Engineer: What makes this site hard to bind?

Analyst: It is a patch of mixed character. Lysine and arginine sit close to glutamates, with an exposed tyrosine and tryptophan beside them. A binder has to answer both signs of charge and still cover the aromatic surface, because a charge that suits one neighbor can repel the next. The target is a KTSC domain-containing protein from Pseudonocardiaceae, and the binder is an antibody Fv. Everything here, structures and binding effects alike, is computed; none of it is measured.

Engineer: These are the sequences, with each chain numbered straight through from its first residue.
Target: MLVRRQAVSSTSIASVGYDAGSSTLEVEFRNGHVYQYLEVAKRVYWELMSSESVGAYLNREIRDQHEFRRVR
Starting Fv, HC variable domain then LC variable domain: VH: EVKLVESGGGLVKPGGSLKLSCAASGFTLSDSFMSWVRQTADKRLEWVASIDNFGVIDYSGSVKGRFTISRDIARNILYLQMSSLRSEDTAMYYCARALTLRVALAYWGQGTLVTVSA VL: DVVVTQTPLSLPVSLGDQASISCRSSQSLVTRSGNTFLEWYLQKPGQSPKLLIYKVSNRYSGVPDRFSGSGSGTDFTLKISRVEAEDLGVYYCFQTTVDPDTFGGGTKLEIK

Co-folded model of the target and the binder:
Amino acid sequence: MLVRRQAVSSTSIASVGYDAGSSTLEVEFRNGHVYQYLEVAKRVYWELMSSESVGAYLNREIRDQHEFRRVR
Amino acid sequence: EVKLVESGGGLVKPGGSLKLSCAASGFTLSDSFMSWVRQTADKRLEWVASIDNFGVIDYSGSVKGRFTISRDIARNILYLQMSSLRSEDTAMYYCARALTLRVALAYWGQGTLVTVSA
Amino acid sequence: DVVVTQTPLSLPVSLGDQASISCRSSQSLVTRSGNTFLEWYLQKPGQSPKLLIYKVSNRYSGVPDRFSGSGSGTDFTLKISRVEAEDLGVYYCFQTTVDPDTFGGGTKLEIK
Repeated sequence: MLVRRQAVSSTSIASVGYDAGSSTLEVEFRNGHVYQYLEVAKRVYWELMSSESVGAYLNREIRDQHEFRRVR
Repeated sequence: EVKLVESGGGLVKPGGSLKLSCAASGFTLSDSFMSWVRQTADKRLEWVASIDNFGVIDYSGSVKGRFTISRDIARNILYLQMSSLRSEDTAMYYCARALTLRVALAYWGQGTLVTVSA
Repeated sequence: DVVVTQTPLSLPVSLGDQASISCRSSQSLVTRSGNTFLEWYLQKPGQSPKLLIYKVSNRYSGVPDRFSGSGSGTDFTLKISRVEAEDLGVYYCFQTTVDPDTFGGGTKLEIK
């Protein structure tokens, strides 16, 4: 199920959303692909959204630390 | 000047419902991280629910499925709709605003008392 | 859920004494970026809680420098170098590093 997202300023990422109830971070990439990262704590989501580069934070702190699935 | 005023507390029977309001002034809810925090008679504090500036909501496990946090941006009012109330929900309910996004509850209202009793 | 334990439950002091309050977490409170979100609040009788310290050691605006916070990992301390009458009340620590957000049980600072 897709999560409500908001646009971000990034060369690779178009939008980011988070659902606290399921601990799911959803990321839309500019190529149109949408991924969900699982078991993402809300503090991690907040650190992502407060980072100087959302793309760099995702690659460094999230991509290899969480199960994920492509949903588009 | 930041000001938060809670209202809507009262006496309600177990299983009942109550809607709390938090009237905010001096800032815009759409730019804010807001929380409800309650204090029981033994003076313990418990985080209840939060809503961030983007509308991302979280609930404590003790109220999830029974309480709904919401806001009316145009009127600058934060709400807590409480349903299926239990005696353990008896508390003073505070509305609070974070200093920054999810860092430190810097502004608190005076609280509104909810009593759940037969 | 993370458990946050405060000691002592009651701390009787004379005015001018140093006071020290402990907050201990059942889990490490360090984010992936190395940050710790632990706060201290004071609630005076008949009042709402007031923020004193955030992110372990940062004093909120208007908080006197006799208040200091320290600690890391699981162990955190609030110190008051010279207690004044206006410092009396109940102190709470609060962590928002790990889900769910959790308060300590409170420490009452009172005159002996």

Analyst: In the starting model, HC Phe33 and HC Asp52 lie against target Trp46, and HC Asp58 forms a salt bridge with target Lys42. On the other side, LC Thr31, LC Ser33 and LC Asn35 all hydrogen-bond to target Glu47, while LC Arg32 reaches target Glu61 and His66. That is the first baseline.

Engineer: Start with LC Phe37Tyr. Phe37 sits in CDR-L1 with its ring against target Arg43. Any binding penalty from this swap?

Analyst: None; it's a predicted bonus, and a plain one, so Tyr37 joins the baseline. The ring stays on target Arg43 and now also meets target Glu47, with a hydrogen bond to it. The likely reason is that tyrosine keeps the aromatic surface and adds a hydroxyl beside a charged partner. Elsewhere, HC Asp52 gains a hydrogen bond to target Tyr45.

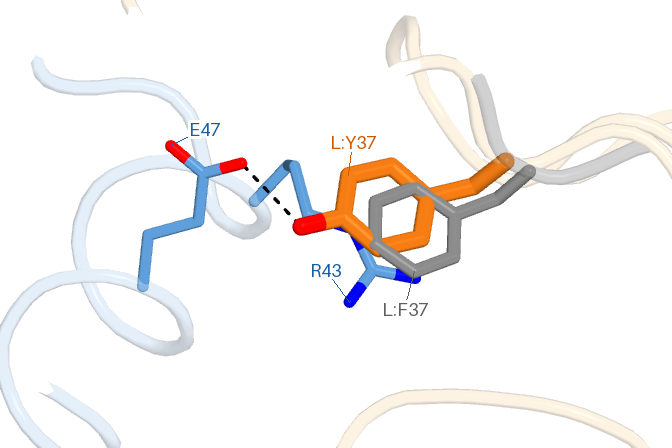
Close-up of LC Phe37Tyr, with the old side chain in gray, the new one in orange and target residues Arg43 and Glu47 in blue. The close-ups each come from a single predicted structure, whose polar contacts are dashed; the text goes by what most predictions agree on, which may be fewer bonds.

Engineer: Same position, LC Tyr37Leu. Tyr37 now covers target Arg43 and Glu47 and hydrogen-bonds to Glu47. Classify the effect of this swap on interface affinity: enhancing, neutral, or detrimental?

Analyst: Detrimental, by a large predicted margin, so the baseline stands. Leu37 makes no lasting contact with the target, and the whole binder settles differently: HC Phe54 leaves target Met49 for Arg4, and HC Asp58 loses target Ala20. Leucine has neither an aromatic ring nor a polar group, which probably leaves it little to offer a charged pair.

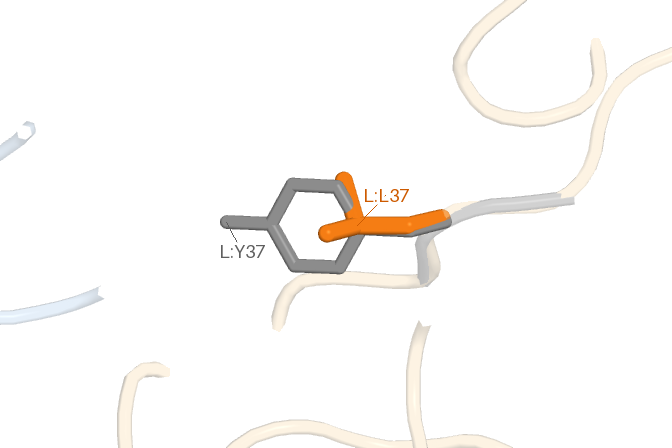
Close-up of LC Tyr37Leu, with the old binder laid onto the new pose and no target residue close enough to be drawn.

Engineer: Next door, LC Arg32Leu. Arg32 lies along target Gln65 and His66, and its side chain hydrogen-bonds to His66 and to the backbone of Glu61. Is this swap likely to make the binder stickier toward the target?

Analyst: No, likely less sticky; the predicted loss is plain, and Arg32 stays. Leu32 keeps only the contact with target Gln65. Leucine cannot replace the arginine's hydrogen bonds, and that is the probable cost.

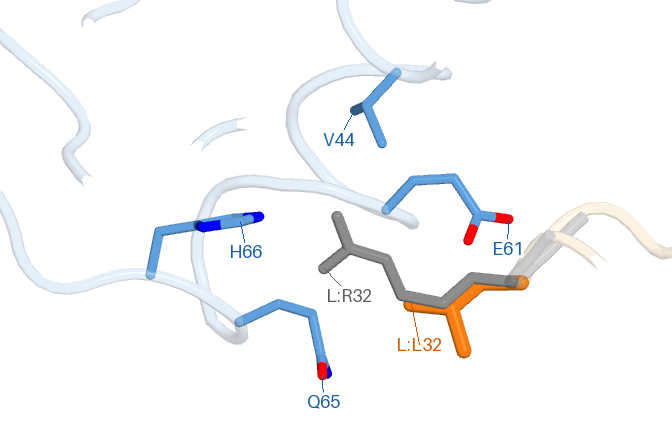
Close-up of LC Arg32Leu with target residues Val44, Glu61, Gln65 and His66.

Engineer: Over to CDR-L3, with LC Thr97Asn. Thr97 only grazes target Arg43. Tell me if this swap compromises binding.

Analyst: Yes, binding is predicted to be compromised, plainly though not drastically, and the baseline keeps Thr97. Asn97 grazes target Arg43 just as threonine did. The contacts don't explain the result.

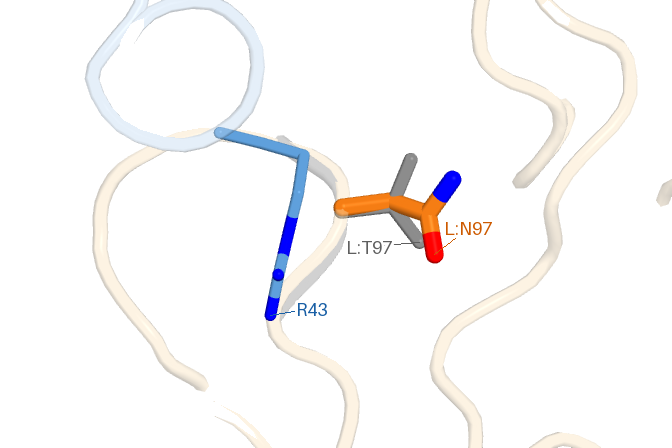
Close-up of LC Thr97Asn with target residue Arg43.

Engineer: Back to CDR-L1 for LC Ser33Val. Ser33 makes one hydrogen bond, to target Glu47. Any binding penalty from this swap?

Analyst: Yes, a plain predicted penalty, so Ser33 remains. Val33 rests against target Tyr57 and Glu61 instead, and the hydrogen bond to Glu47 is gone. So is the one from HC Asp52 to target Tyr45. Valine is close to serine in size but has no polar group, so the new contact probably doesn't repay what is lost.

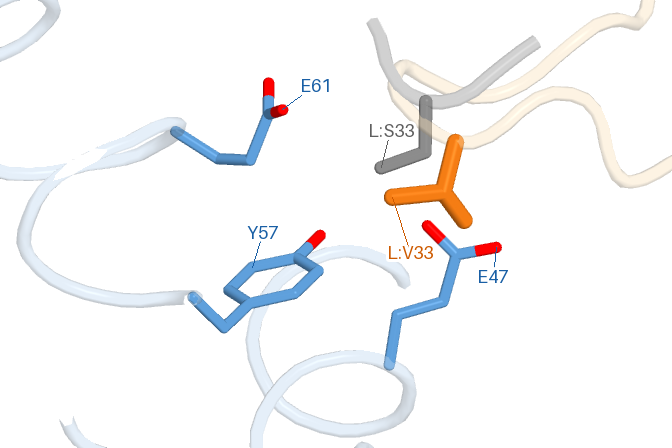
Close-up of LC Ser33Val with target residues Glu47, Tyr57 and Glu61.

Engineer: A larger residue that does carry a hydroxyl, then: LC Ser33Tyr, replacing the same serine and its hydrogen bond to target Glu47. Classify the effect of this swap on interface affinity: enhancing, neutral, or detrimental?

Analyst: Detrimental, with a large predicted drop; serine stays in the baseline. Tyr33 spreads over target Glu47, Tyr57 and Arg60, yet no hydrogen bond to Glu47 remains. The side chain touches more of the target and still scores as a worse fit, which suggests that the position has little tolerance for bulk.

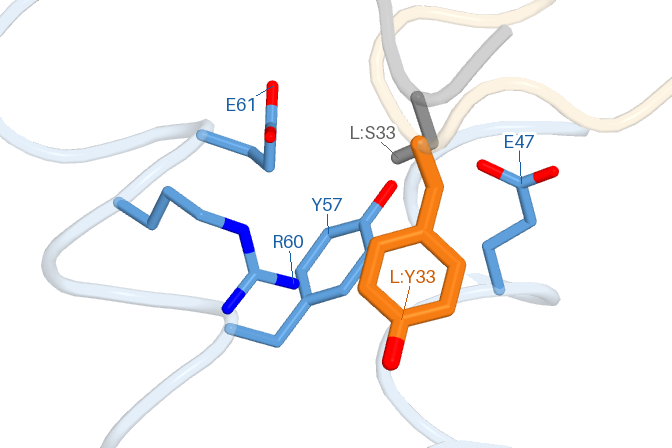
Close-up of LC Ser33Tyr with target residues Glu47, Tyr57, Arg60 and Glu61.

Engineer: And a small, charged one, LC Ser33Asp, again in place of the serine that bonds to target Glu47? Is this swap likely to make the binder stickier toward the target?

Analyst: No, likely much less sticky, and the baseline is unchanged. Asp33 puts a negative charge close to target Glu47, which is also negative, and repulsion is the natural reading. LC Thr31 loses its own hydrogen bond to Glu47. On the heavy chain, Phe54 moves from target Met49 to Arg4 and Arg5, while Asp52 trades its hydrogen bond to target Tyr45 for one to Trp46.

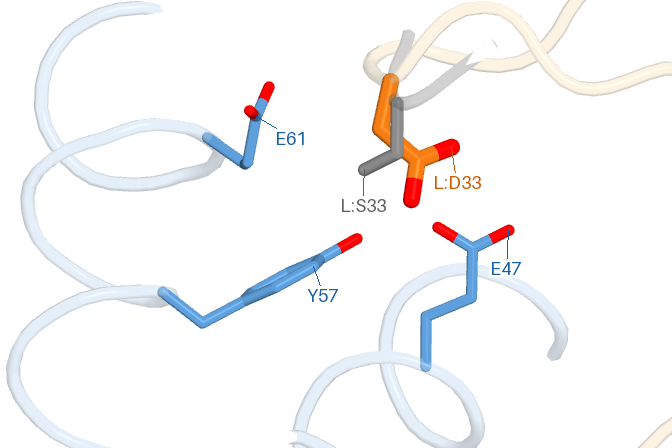
Close-up of LC Ser33Asp with target residues Glu47, Tyr57 and Glu61.

Engineer: Now the heavy chain, HC Asp52Asn. Asp52 sits in CDR-H2 and hydrogen-bonds to target Tyr45. Tell me if this swap compromises binding.

Analyst: Yes, binding is predicted to be badly compromised, so Asp52 is kept. Asn52 lies against target Trp46 and no longer bonds to Tyr45. Across the interface, the salt bridge from LC Asp99 to target Lys42 also disappears. The two side chains are nearly the same size, so the missing negative charge is the likeliest culprit.

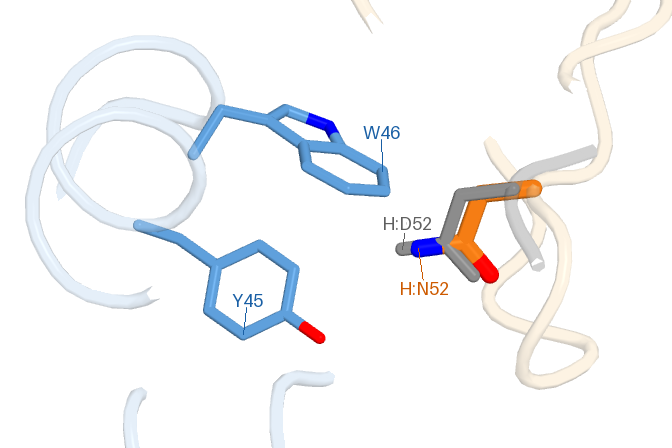
Close-up of HC Asp52Asn with target residues Tyr45 and Trp46.

Engineer: Return to LC position 37 with LC Tyr37Lys. The tyrosine covers target Arg43 and Glu47 and hydrogen-bonds to Glu47; lysine would bring a positive charge. Any binding penalty from this swap?

Analyst: Yes, a large predicted penalty, and Tyr37 holds its place. Lys37 does form a salt bridge with target Glu47 and a hydrogen bond to Ser50. But the binder shifts on the target, the contact with Arg43 goes, and so do those from HC Phe54 to Met49 and HC Asp58 to Ala20. One good charge pair probably can't make up for the lost aromatic contact and the shift.

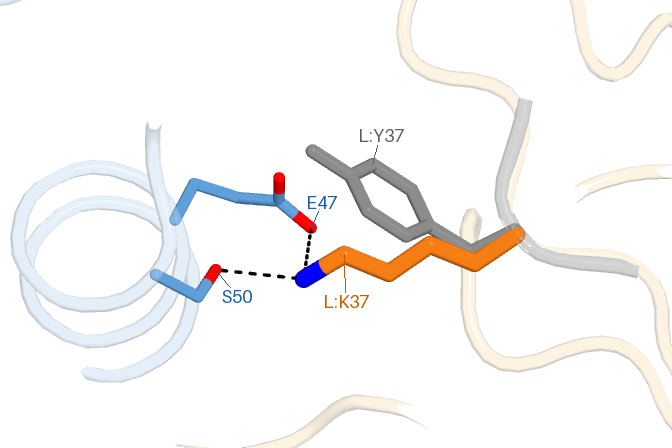
Close-up of LC Tyr37Lys, with the old binder laid onto the new pose and target residues Glu47 and Ser50.

Engineer: Another charge match, on paper: LC Thr96Asp in CDR-L3. Thr96 holds target Arg43 twice, through a backbone hydrogen bond and a side-chain one. Classify the effect of this swap on interface affinity: enhancing, neutral, or detrimental?

Analyst: Detrimental, plainly, according to the prediction; Thr96 stays. Asp96 keeps the backbone hydrogen bond and adds a salt bridge to target Arg43, so the local contacts look at least as good as before. The one listed loss is distant, the hydrogen bond from HC Asp52 to target Tyr45. The contacts explain this result only in part.

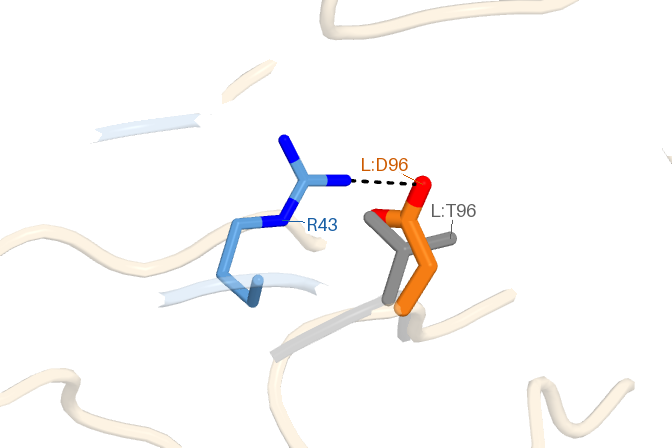
Close-up of LC Thr96Asp with target residue Arg43.

Engineer: HC Phe33Asp, in CDR-H1. Phe33 rests on target Trp46, one aromatic ring against another. Is this swap likely to make the binder stickier toward the target?

Analyst: Yes, likely stickier, by a plain margin, and Asp33 enters the baseline. Asp33 itself has no lasting contact with the target. HC Leu101, in CDR-H3, gains a backbone hydrogen bond to target Arg43 and touches Ser50. There are losses as well: LC Arg32 gives up its bond to the Glu61 backbone, and LC Asp99 its salt bridge to Lys42. A smaller side chain may leave CDR-H3 more room, but that is a tentative reading.

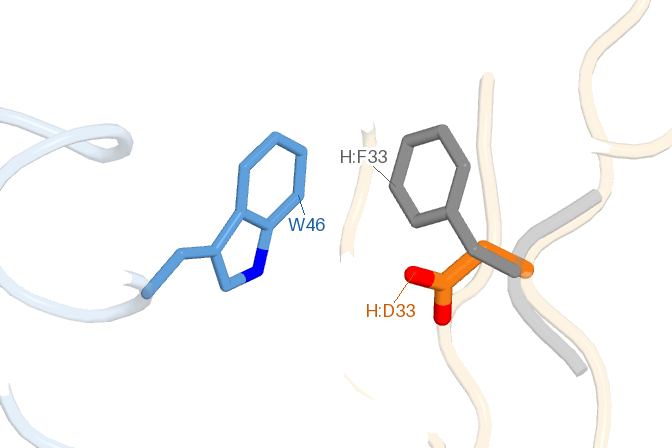
Close-up of HC Phe33Asp with target residue Trp46.

Engineer: Now three swaps at once, HC Asp33Phe/Phe54Asn/Leu101Asp. Asp33 touches nothing steadily, Phe54 covers target Gln6 and Met49, and Leu101 has its backbone hydrogen bond to Arg43 plus contacts with Met49 and Ser50. Tell me if the set compromises binding.

Analyst: No, binding is predicted to stay intact, about level with the baseline, which is therefore not replaced. Phe33 is back on target Trp46. Asn54 keeps Gln6 but not Met49, Asp101 only brushes Arg43 and Ser50, and HC Asp52 loses its bond to Tyr45. Gains and losses may be cancelling, but the set can't show which swap does what.

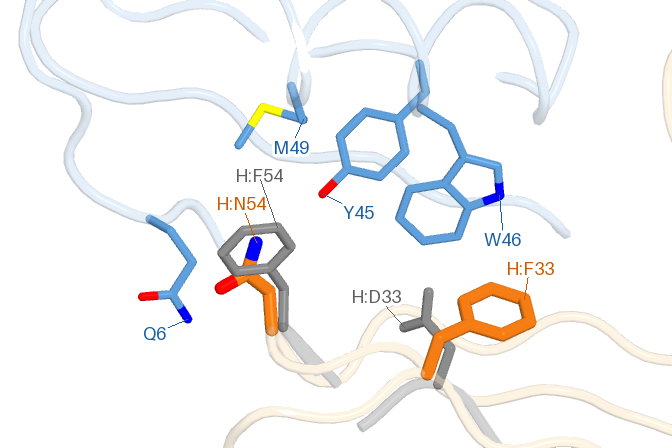
Close-up of HC Phe54Asn and HC Asp33Phe with target residues Gln6, Tyr45, Trp46 and Met49.

Engineer: Another triple, across both chains: HC Arg102Phe with LC Thr31Arg/Tyr37Phe. Arg102 has a backbone hydrogen bond to target Arg43 and lies on Trp46, Thr31 bonds to Glu47, and Tyr37 does its usual work on Arg43 and Glu47. Any binding penalty from this combination?

Analyst: Yes, a plain predicted penalty, so none of the three is adopted. Phe102 keeps both of the arginine's contacts. Arg31 moves off target Glu47 and onto Arg43, a residue of its own charge, and Phe37 touches only Arg43. Two hydrogen bonds to Glu47 are lost, which probably contributes, though the blame can't be divided among the swaps.

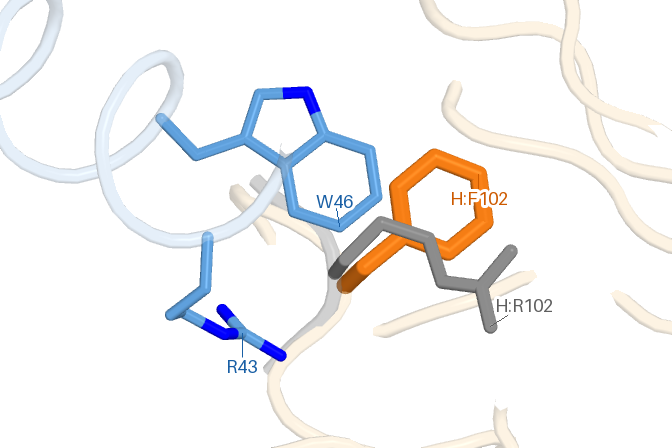
Close-up of HC Arg102Phe with target residues Arg43 and Trp46.

Engineer: A light-chain triple, LC Arg32Lys/Tyr37Phe/Asp99Asn. Arg32 holds target Gln65 and His66, Tyr37 holds Arg43 and Glu47, and Asp99 contacts Lys42 and hydrogen-bonds to its backbone. Classify the effect of this variant on interface affinity: enhancing, neutral, or detrimental?

Analyst: Detrimental, with a large predicted loss, and the baseline carries on unchanged. Lys32 and Asn99 merely skim their old partners, and Phe37 keeps its contacts but not its hydrogen bond. HC Leu101 also loses its backbone bond to target Arg43. Weaker polar contacts at all three positions fit the drop, without saying which matters most.

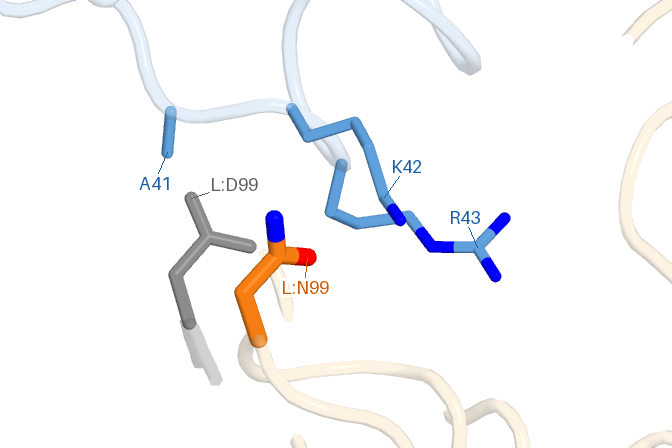
Close-up of LC Asp99Asn with target residues Ala41, Lys42 and Arg43.

Engineer: HC Phe54Asn/Arg102Gly with LC Thr31Arg. Phe54 covers target Gln6 and Met49, Arg102 has its backbone bond to Arg43 and its contact with Trp46, and Thr31 bonds to Glu47. Is this variant likely to make the binder stickier toward the target?

Analyst: Yes, likely stickier, by a plain margin, and all three swaps join the baseline. Asn54 stays on target Gln6 and gains a hydrogen bond to Tyr45. Gly102 keeps the backbone bond to Arg43, which needs no side chain. Arg31 again lies on Arg43, while LC Arg32 forms a salt bridge with Glu61. The new polar contacts may account for the gain, but no single swap can claim it.

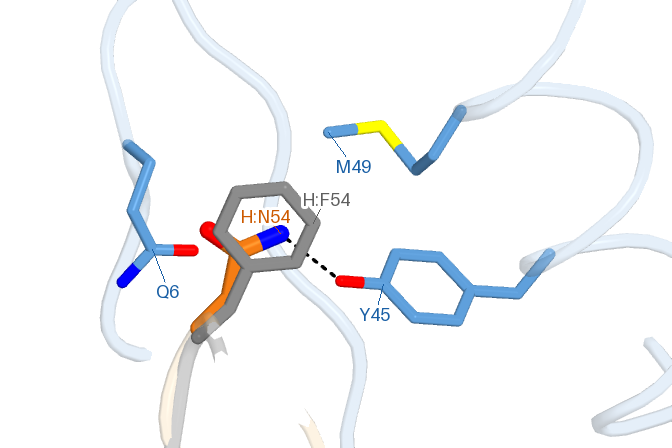
Close-up of HC Phe54Asn with target residues Gln6, Tyr45 and Met49.

Engineer: With those in place, HC Asp33Phe alone. Asp33 just grazes target Trp46. Tell me if this swap compromises binding.

Analyst: Yes, binding is predicted to be severely compromised, and Asp33 stays. Phe33 settles on target Trp46, but the binder shifts: HC Leu101 loses Trp46, and HC Asn54 loses its hydrogen bond to Tyr45. The bulky ring probably gains its own contact at its neighbors' expense.

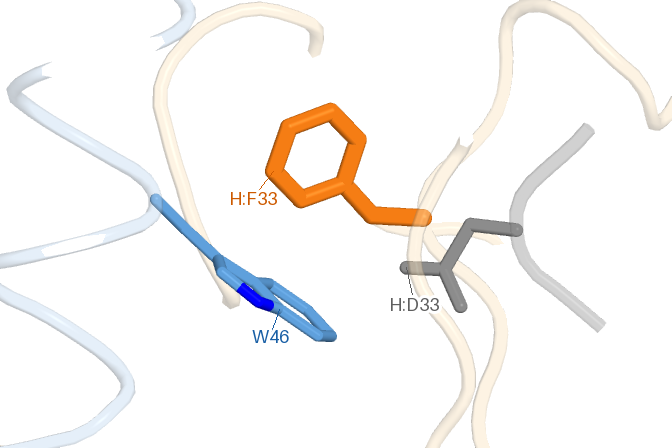
Close-up of HC Asp33Phe with target residue Trp46.

Engineer: LC Val30Leu, at a CDR-L1 position with no lasting target contact. Any binding penalty from this swap?

Analyst: None, and no bonus either; the prediction is about level, so the baseline keeps Val30. Leu30 doesn't reach the target either, and both residues are greasy and similar in size, so a flat result is unsurprising.

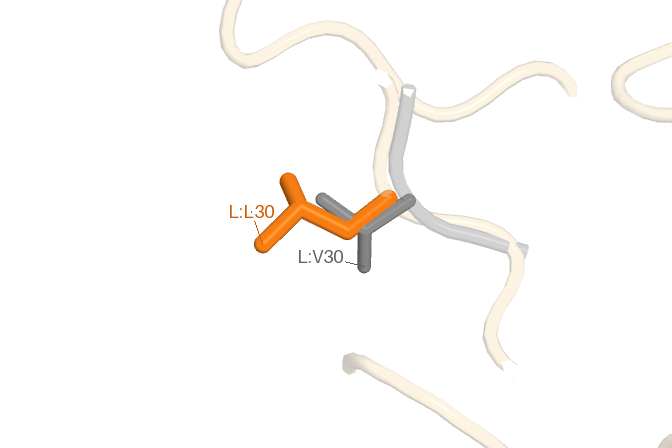
Close-up of LC Val30Leu, with no target residue close enough to be drawn.

Engineer: So which design ends up best?

Analyst: The baseline that carries LC Phe37Tyr, HC Phe33Asp and the trio HC Phe54Asn/Arg102Gly with LC Thr31Arg. It is predicted to bind far better than the starting Fv, and its modelled interface is confident. Whether it binds in reality is unknown.
Final Fv, HC variable domain then LC variable domain: VH: EVKLVESGGGLVKPGGSLKLSCAASGFTLSDSDMSWVRQTADKRLEWVASIDNNGVIDYSGSVKGRFTISRDIARNILYLQMSSLRSEDTAMYYCARALTLGVALAYWGQGTLVTVSA VL: DVVVTQTPLSLPVSLGDQASISCRSSQSLVRRSGNTYLEWYLQKPGQSPKLLIYKVSNRYSGVPDRFSGSGSGTDFTLKISRVEAEDLGVYYCFQTTVDPDTFGGGTKLEIK

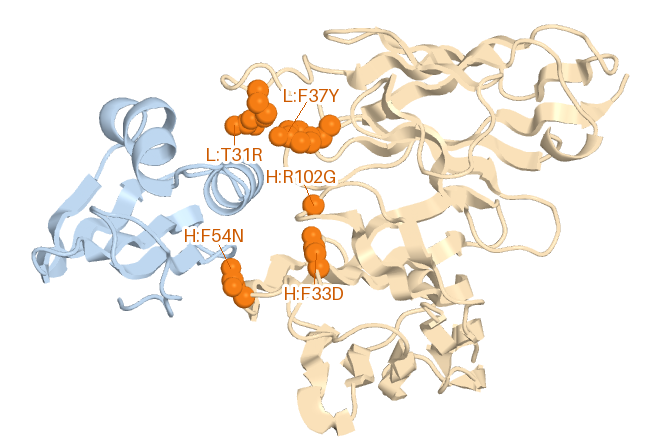
The whole final complex, with the target in pale blue, the binder in pale orange and the side chains that differ from the start as orange spheres.

Engineer: What does this target want from a binder?

Analyst: On the light chain, the predictions favor tyrosine at 37, an aromatic ring with a hydroxyl that serves target Arg43 and Glu47 together; phenylalanine, leucine and lysine all do worse there. Position 33 wants something small, polar and uncharged beside Glu47, so avoid grease, bulk and negative charge. Position 32 wants arginine for the stretch from Arg60 to Gln65; leucine falls short, and lysine is seen only within a losing set. Threonine is preferred at 96 and 97, for reasons the contacts leave unclear.

Engineer: And the heavy chain?

Analyst: Keep the negative charge at 52, where even asparagine is predicted to cost a lot. At 33, aspartate beats phenylalanine in both single-swap comparisons, so stacking a ring on Trp46 is not favored there. Asn54, Gly102 and LC Arg31 are supported only as a group, and Arg31 also appears in a losing set. HC Asp58, with its salt bridge to Lys42, and LC Asn35, bonded to Glu47, look useful in the model but are never varied. The broader lesson is that a new contact or salt bridge is not enough by itself: the predictions favor swaps that leave the rest of the interface in place.